Biochemist: The target is a SWIM-type domain-containing protein from Bacteroides, possibly just one domain of it: MNTEFDYSLVPDNYVHCFNADCRHGENCLHRLVALHAPKEAVVLRCINPVAYPRKTDTCPHFRPTTKIRLAWGISALCNEVPYGIATRLLSKIRQSFSKPTYYRILHQERPLYVEEQKMIADLFARSGAEGQPIYDRYTEDYDWTD

The starting design is an 81-residue minibinder: GREELEEALEEIYERLERGDEEVEENRDEIRDLLVEYIAEVEKNEGTAPFRRIEMVHYIIDRLGIDEEELEEMVEEEKKRQ

Computed backbone of the complex, before any changes:
């Protein structure tokens, strides 16, 4: 991987972890953002040092640095699906989101996360549609959900 | 045919987007057009681009057409076609 960490992409108020003794630190996103915090980030939200888990404990705050595949846009989703199946699939997809969220997904202002992609794939399988869902584009990003 | 139905539904879609209240007065006639169109596409096992599927849904939603009732009417229309 020849990618540098871009701190400008860290969400506002994302939690930082400064626990240098964490044995999972090299794979924890909270640790990674802390390592790259610039001097200009004068005030940070962080894990309270007195609450650090013991080295033998699992950390309840752990977030992996493994990037996830985000899917953007559903305009191609049902292009190869018979009309009757497609209308029912899209109806179920609309029902799975609030109306504002659905339109943000439609306009590629909000991605579909891995679990949402799995939910849609399951809808495809149950409907009898052949193949897998095809989204308009994909990105590979850190999972910033908390 | 299918093409004429698509052109009619696209005109209805555009009028609804503009806020044309007269379109709402023709709800039952538009529902019948939707029934004919959907039945033809489904009976022929056709596909349609996403834009067309969303257009149909938009019309259904804007006019408050009962989707269960529409589905029943489509199944009956398929038998006639």
């Amino acid at each position: 991987m020849n990618t540098e960490f871009d701190y400008s992409l860290v969400p506002d108020n994302y939690v930082h972890c400064f626990n240098a003794d964490c044995r999972h630190g090299e794979n924890c996103l909270h640790r990674l953002v802390a390592l790259h915090a610039p001097k200009e980030a004068v005030v940070l939200r962080c894990i309270n040092p007195v609450a650090y888990p013991r080295k033998t404990d699992t950390c309840p705050h752990f977030r992996p640095t493994t990037k996830i595949r985000l899917a953007w846009g559903i305009s191609a989703l049902c292009n190869e699906v018979p009309y009757g199946i497609a209308t029912r699939l899209l109806s179920k997809i609309r029902q799975s989101f609030s109306k504002p969220t659905y339109y943000r997904i439609l306009h590629q202002e909000r991605p579909l996360y891995v679990e949402e992609q799995k939910m849609i794939a399951d809808l495809f399988a149950r409907s009898g549609a052949e193949g897998q869902p095809i989204y308009d584009r994909y990105t590979e990003d850190y999972d910033w959900t908390d | 045919g299918r093409e004429e139905l698509e052109e009619a539904l696209e005109e209805i879609y555009e009028r609804l987007e503009r806020g044309d209240e007269e379109v709402e007065e023709n709800r039952d006639e538009i529902r019948d057009l939707l029934v004919e169109y959907i039945a033809e596409v489904e009976k022929n096992e056709g596909t349609a681009p996403f834009r067309r599927i969303e257009m149909v849904h938009y019309i259904i939603d804007r006019l408050g057409i009962d989707e269960e009732e529409l589905e029943e009417m489509v199944e009956e229309e398929k038998k006639r076609q």

How does it sit?

Structural biologist: All the structures and binding outcomes here come from computation, not experiment. The binder's second helix and the following loop surround target Tyr83 with Ile38, Val41 and Ala48, while Gly46 hydrogen-bonds to it, backbone to backbone. On the binder's third helix, Phe50 and Ile53 cover a largely nonpolar patch around target Leu90. Further along, binder Glu54 and His57 engage target Arg94, and binder Asp61 pairs with target Lys99.

Biochemist: Is Phe50Tyr likely to compromise the binder's hold?

Structural biologist: Yes, the predicted hold weakens, and no reliable pose emerges. Binder Phe50 lies against target Ile74, Ser75, Leu90 and Leu106, so I infer that a hydroxyl is hard to accommodate in these mostly greasy surroundings. We keep phenylalanine.

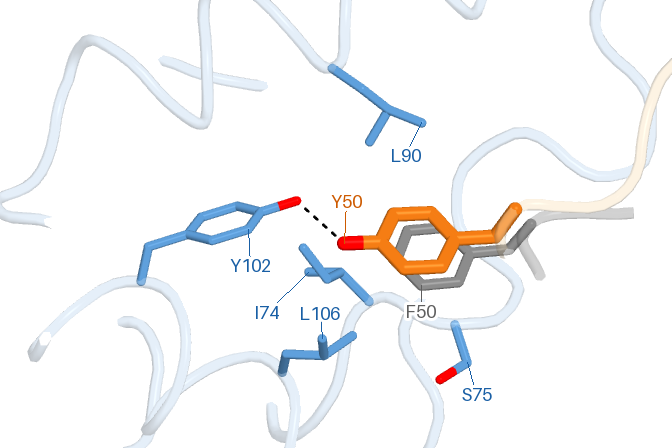
Phe50Tyr near target Ile74, Ser75, Leu90 and Leu106, with the old side chain gray, the new one orange and target residues blue. Only one of the repeated predictions is pictured each time, with dashes for its possible hydrogen bonds; some don't hold up in repeat predictions, and the text doesn't count them.

Biochemist: Does Ile53Leu damage the interface?

Structural biologist: Yes, binding likely suffers, and the placement becomes uncertain. Binder Ile53 rests on target Tyr83, Thr87 and Leu90. Leucine is equally large but branches further from the backbone, so shape may be the problem. We drop it.

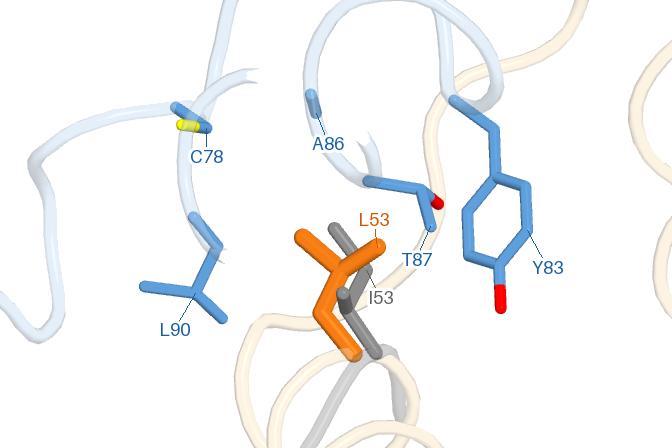
Ile53Leu beside target Tyr83, Ala86, Thr87 and Leu90.

Biochemist: Does Pro49Met improve or worsen binding?

Structural biologist: It worsens predicted binding, leaving no dependable pose. Binder Pro49 only grazes target Asn79, so contacts hardly explain this. Proline's rigidity may help shape the loop, though that is a guess. It stays.

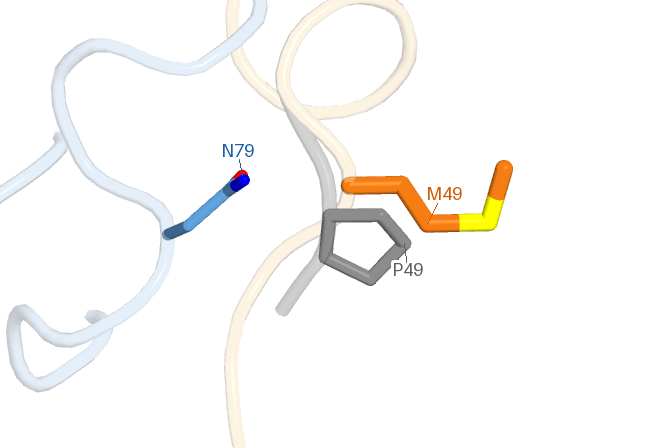
Pro49Met near target Asn79.

Biochemist: What would Leu33Glu/Thr47Arg/His57Leu do to target engagement?

Structural biologist: Probably nothing much. Binder position 57 gives up its hydrogen bond to target Arg94, but leucine lies against that residue and target Thr87, Leu90 and Ser91, perhaps a fair trade. Binder position 33 remains out of steady contact, and 47 still just skims the target. The working design is unchanged.

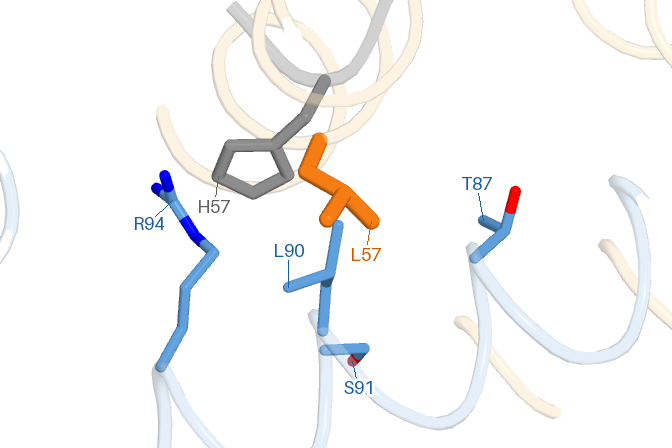
His57Leu among target Thr87, Leu90, Ser91 and Arg94.

Biochemist: Would Glu42Leu/His57Trp/Glu71Asp count as affinity maturation?

Structural biologist: No, predicted affinity erodes, and the binder has no settled position. Binder Glu42 originally meets target Gly84, His57 bonds to target Arg94, and Glu71 brushes target Arg88. Tryptophan may be too bulky at 57, but the replacements cannot be judged separately. None is kept.

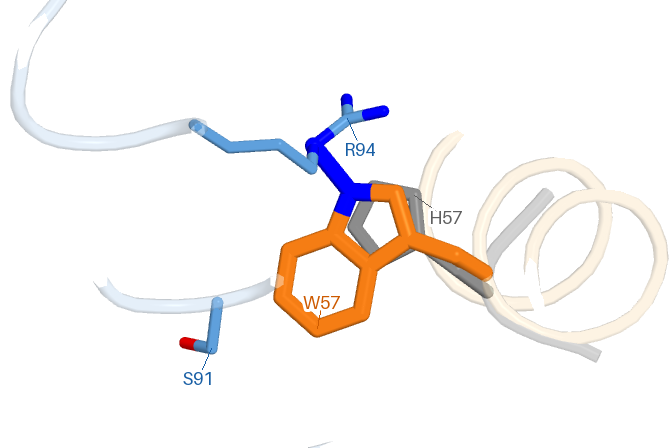
His57Trp beside target Ser91 and Arg94.

Biochemist: Which way, if any, would Phe50Lys/Glu67Arg/Glu71Asp move binding?

Structural biologist: Downward, by prediction, with no trustworthy pose. Binder Glu67 and Glu71 make only glancing contacts, whereas lysine at 50 brings a charge to the nonpolar patch. Burying charge is costly, so that is my suspect, though it is not isolated. We discard the set.

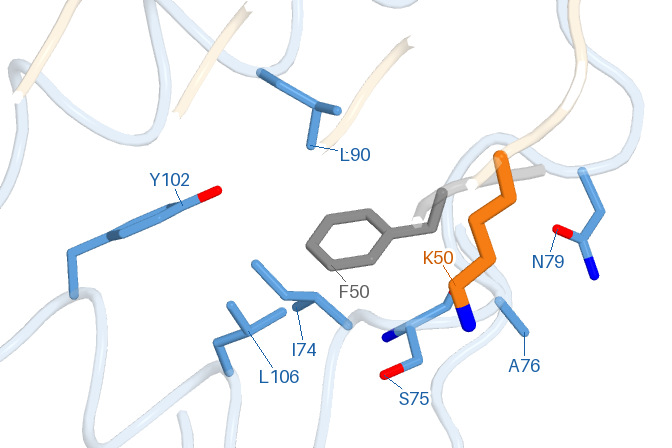
Phe50Lys near target Ile74, Ser75, Leu90 and Leu106.

Biochemist: Might Ala48Gln/Phe50Trp/Glu54Arg loosen the binder's grip?

Structural biologist: Yes, it likely does, and the pose is unresolved. Binder Ala48, against target Tyr83, and Phe50, against target Leu90, both grow. Binder Glu54, which forms a salt bridge with target Arg94 and a hydrogen bond with Tyr102, turns positive. Crowding or repulsion could be responsible, and the working design stands.

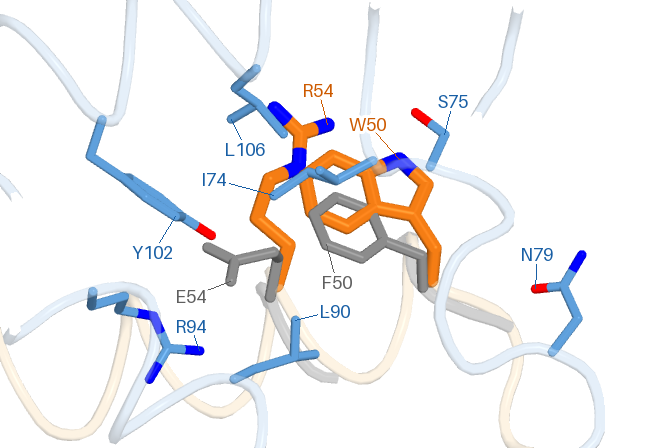
Phe50Trp/Glu54Arg laid onto the earlier design's pose, near target Ile74, Leu90, Arg94 and Tyr102.

Biochemist: Can you tell me whether Tyr37Trp/Phe50Met/Glu54Arg harms the interface?

Structural biologist: Yes, binding is expected to suffer, with no credible placement. Binder Tyr37, at the fringe of target Tyr83, gets bulkier, position 50 loses its flat ring, and arginine again replaces an acidic partner of target Arg94. Any of these might contribute, and none goes forward.

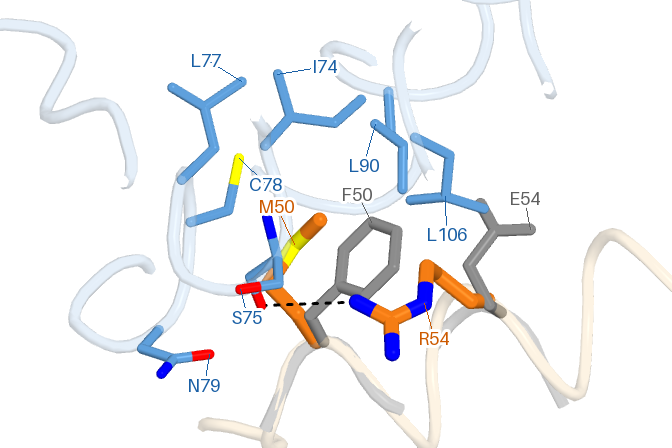
Phe50Met/Glu54Arg near target Ile74, Ser75, Leu90 and Leu106.

Biochemist: Is binding better or worse with Val41Met/Asp61Glu?

Structural biologist: Better, in the prediction. Binder Met41 keeps valine's contact with target Tyr83, and binder Tyr37 now leans on that ring too. Binder Glu61 preserves the salt bridge to target Lys99. Longer side chains may reach these partners more comfortably, though neither earns the credit alone. This becomes the working design.

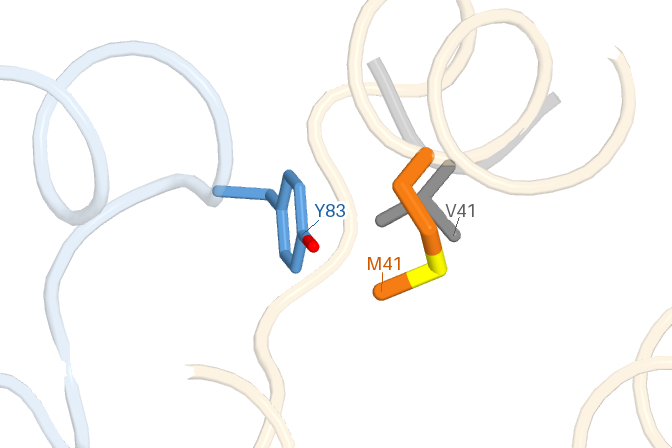
Val41Met beside target Tyr83.

Biochemist: Predict the consequence of Ile53Val for engagement.

Structural biologist: Probably much weaker engagement. Valine is one carbon smaller, yet it still meets target Tyr83, Thr87 and Leu90, and adds Ala86. Binder His57 also reaches target Leu90, and Glu61 pairs with target Arg94. These contacts do not explain the drop. We retain isoleucine.

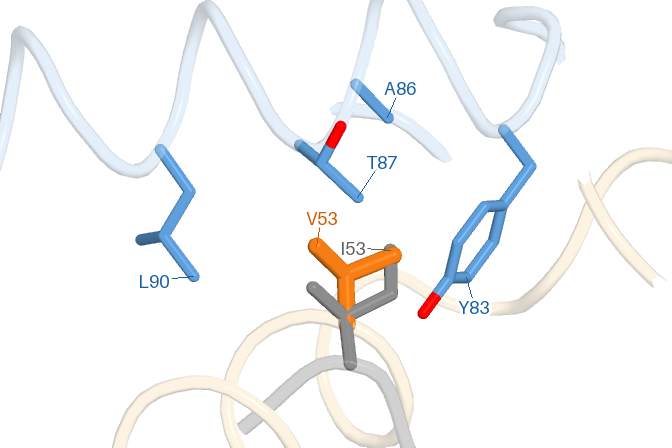
Ile53Val against target Tyr83, Ala86, Thr87 and Leu90.

Biochemist: Would Glu54Ile be an affinity-maturing change?

Structural biologist: Yes, predicted affinity rises. Binder position 54 abandons target Arg94 and Tyr102 for Ile74, Leu90 and Leu106. Binder Phe50 leaves target Ile74 and Leu106 for Leu77, Cys78 and Ala86, while binder Glu42 loses target Gly84. Covering the nonpolar patch more fully seems worth more than the salt bridge, which would compete with water. Ile54 joins the working design.

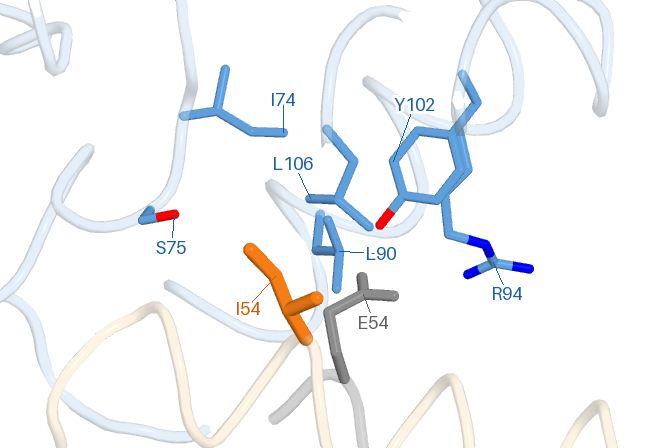
Glu54Ile among target Ile74, Leu90, Arg94, Tyr102 and Leu106.

Biochemist: In what direction does Ala48Gly/Ile53Ala take binding?

Structural biologist: Sharply downward in the model, and the pose shifts. Both positions lose target Tyr83, and Ala53 merely brushes target Cys78 and Leu90. Binder Tyr37's contact and Gly46's backbone bond to Tyr83 disappear too. New contacts, including binder Glu17 with target His107, do not compensate. Trimming both side chains probably dismantles the tyrosine's cradle, so we keep neither replacement.

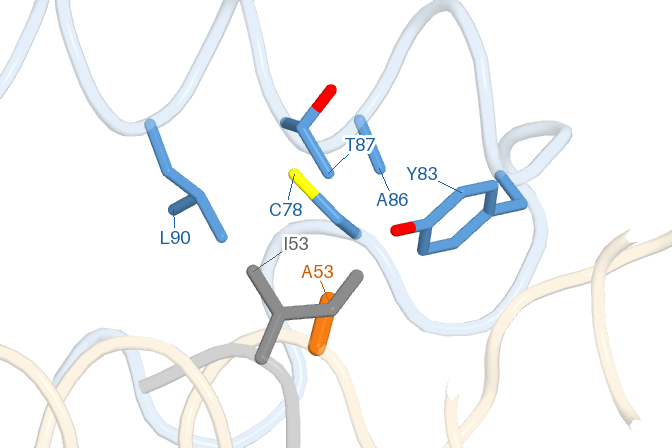
Ile53Ala near target Cys78, Tyr83, Ala86 and Leu90.

Biochemist: Would Gly46Phe/Pro49His/Glu61Phe compromise the hold?

Structural biologist: Unlikely; it probably stays about the same. Binder Phe46 retains the backbone bond to target Tyr83, and His49 touches target Ala76 and hydrogen-bonds to Asn79, so proline is not indispensable in this setting. Binder Phe61 rests against target Lys99 and Tyr103, forfeiting the salt bridge and hydrogen bond to them. Gains and losses may cancel. The working design stays.

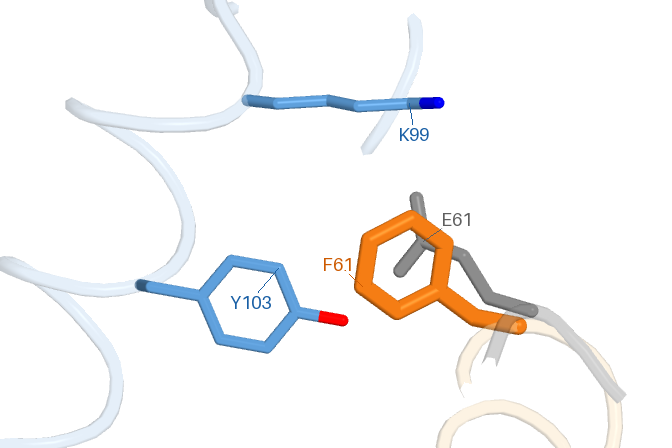
Glu61Phe beside target Lys99 and Tyr103.

Biochemist: Does Glu45Asn hurt the interface?

Structural biologist: No, binding likely holds. Neither side chain at this binder loop position has steady contact with the target, which presumably explains why removing the charge matters little. We keep glutamate.

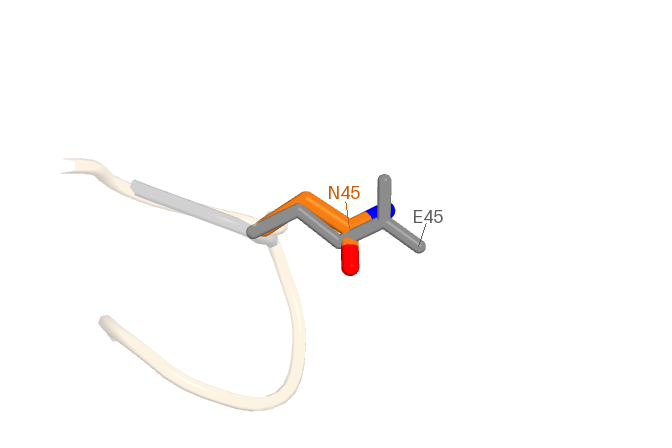
Glu45Asn, with no target residue close enough to be drawn.

Biochemist: Does Gly46Ala/Ile53Val/Met55Gln improve binding or worsen it?

Structural biologist: It improves predicted binding, and all three are carried forward. Binder Ala46 keeps the backbone bond to target Tyr83, Val53 adds target Thr87 to Tyr83, Ala86 and Leu90, and position 55 still has no steady partner. Binder Phe50 regains target Ile74, while Glu61 loses some contact with target Lys99.

Biochemist: Yet valine fares badly in the earlier round.

Structural biologist: There its neighbor is Glu54, and here Ile54, which may change the fit. Alternatively, the accompanying replacements may outweigh a cost, perhaps through alanine stiffening the loop. Nothing separates these explanations.

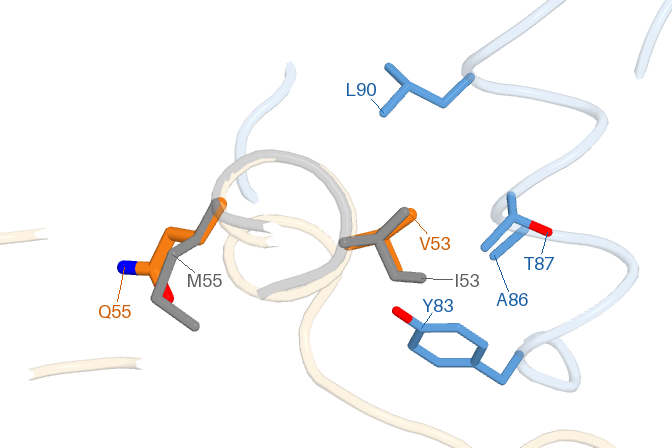
Ile53Val/Met55Gln, with target Tyr83, Ala86, Thr87 and Leu90.

Biochemist: What do you expect of engagement with Arg51Leu/Ile54Met/Tyr58Ile?

Structural biologist: It is probably far weaker. Binder Leu51 keeps the backbone bond to target Ser75, but Met54 loses target Ile74 and Leu90, touching Ser75 and Leu106. Binder position 58 swaps target Tyr103 for Leu106, and His57 loses its bond to target Arg94. Poorer coverage of the nonpolar patch is one plausible cause. We set these aside.

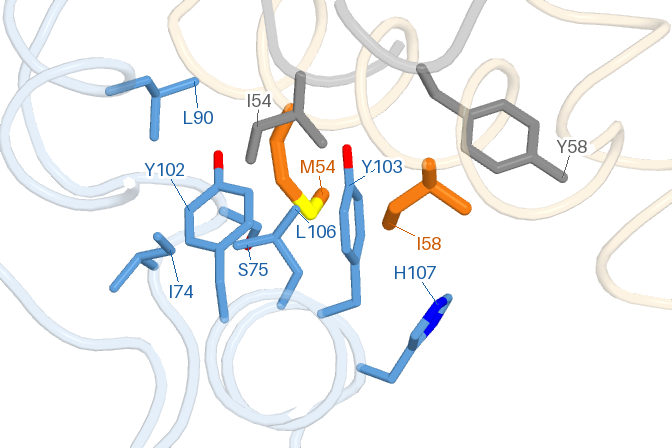
Ile54Met/Tyr58Ile near target Ile74, Leu90, Tyr103 and Leu106.

Biochemist: Would Ile54Val/Glu61Arg mature affinity?

Structural biologist: No, it lowers predicted affinity. Binder Val54 keeps target Leu90 and Leu106 but falls short of Ile74. Binder Arg61 loses glutamate's bonds to target Lys99 and Tyr103 and puts positive charge near target Arg94. Binder Tyr58 also leaves Tyr103. Either replacement could be costly, and neither is adopted.

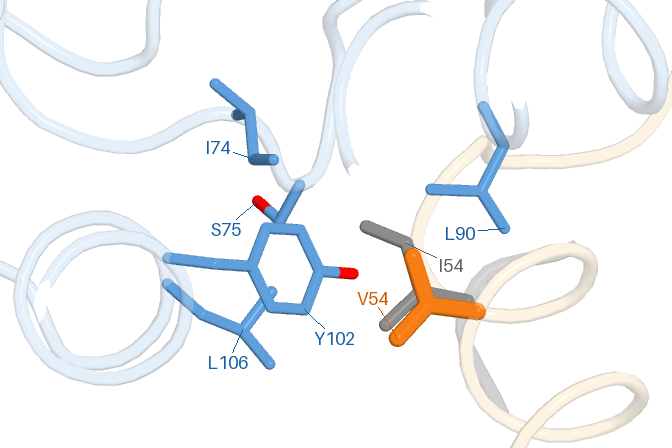
Ile54Val near target Ile74, Leu90 and Leu106.

Biochemist: Which way would Tyr37His/Met41Phe/Glu67Gln shift binding?

Structural biologist: By prediction, it stays roughly put. Binder His37 and Phe41 both remain against target Tyr83, with histidine adding a hydrogen bond, while position 67 loses a faint contact with target Arg94. Binder Glu61 gains a salt bridge to Arg94 as His57 loses its bond there, one of several exchanges that may balance out. The working design is unchanged.

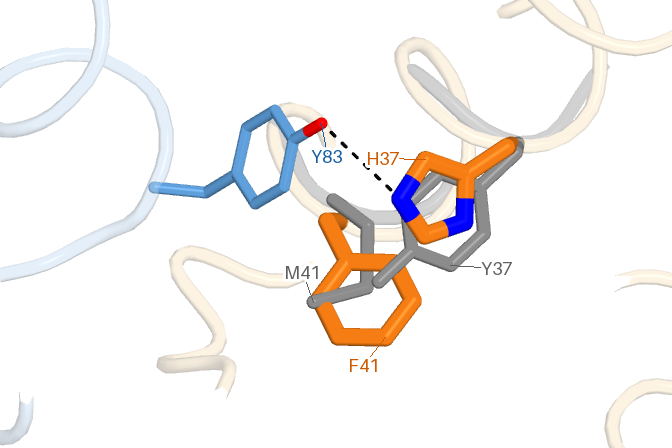
Tyr37His/Met41Phe around target Tyr83.

Biochemist: Which design comes out best overall?

Structural biologist: The one carrying Val41Met/Gly46Ala/Ile53Val/Glu54Ile/Met55Gln/Asp61Glu. It is predicted to bind far better than the start, with a confidently modelled interface.

Its sequence is: GREELEEALEEIYERLERGDEEVEENRDEIRDLLVEYIAEMEKNEATAPFRRVIQVHYIIERLGIDEEELEEMVEEEKKRQ

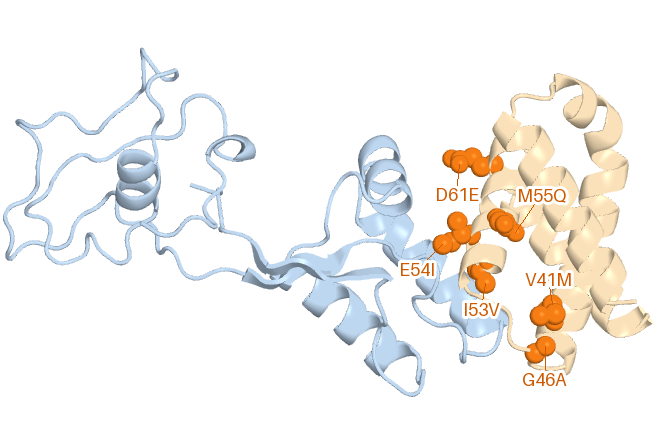
The final complex, with the target pale blue, the binder pale orange and side chains that differ from the start as orange spheres.

Biochemist: So what does this target want from a binder?

Structural biologist: The predictions favor a largely nonpolar cradle for target Tyr83, built from binder Tyr37, Ile38, Met41, Ala48 and Val53, with some latitude at 37 and 41. Backbone bonds run from binder position 46 to target Tyr83 and from 51 to target Ser75, and both survive side-chain changes.

Over the patch around target Ile74, Leu90 and Leu106, they favor phenylalanine at binder position 50 and isoleucine at 54. Position 53 suits a side chain that branches near the backbone, with the choice of isoleucine or valine depending on context. At the rim, they favor His57 beside target Arg94, Tyr58 against target Tyr103, and glutamate at 61 for target Lys99, although nonpolar residues at 57 and 61 are tolerated in combinations.

They argue against replacing Phe50, putting leucine at 53, shrinking 48 and 53 together, and placing arginine at 54 or 61 near the target's positive residues. Several of those warnings rest on combined replacements, so they say less about any single residue.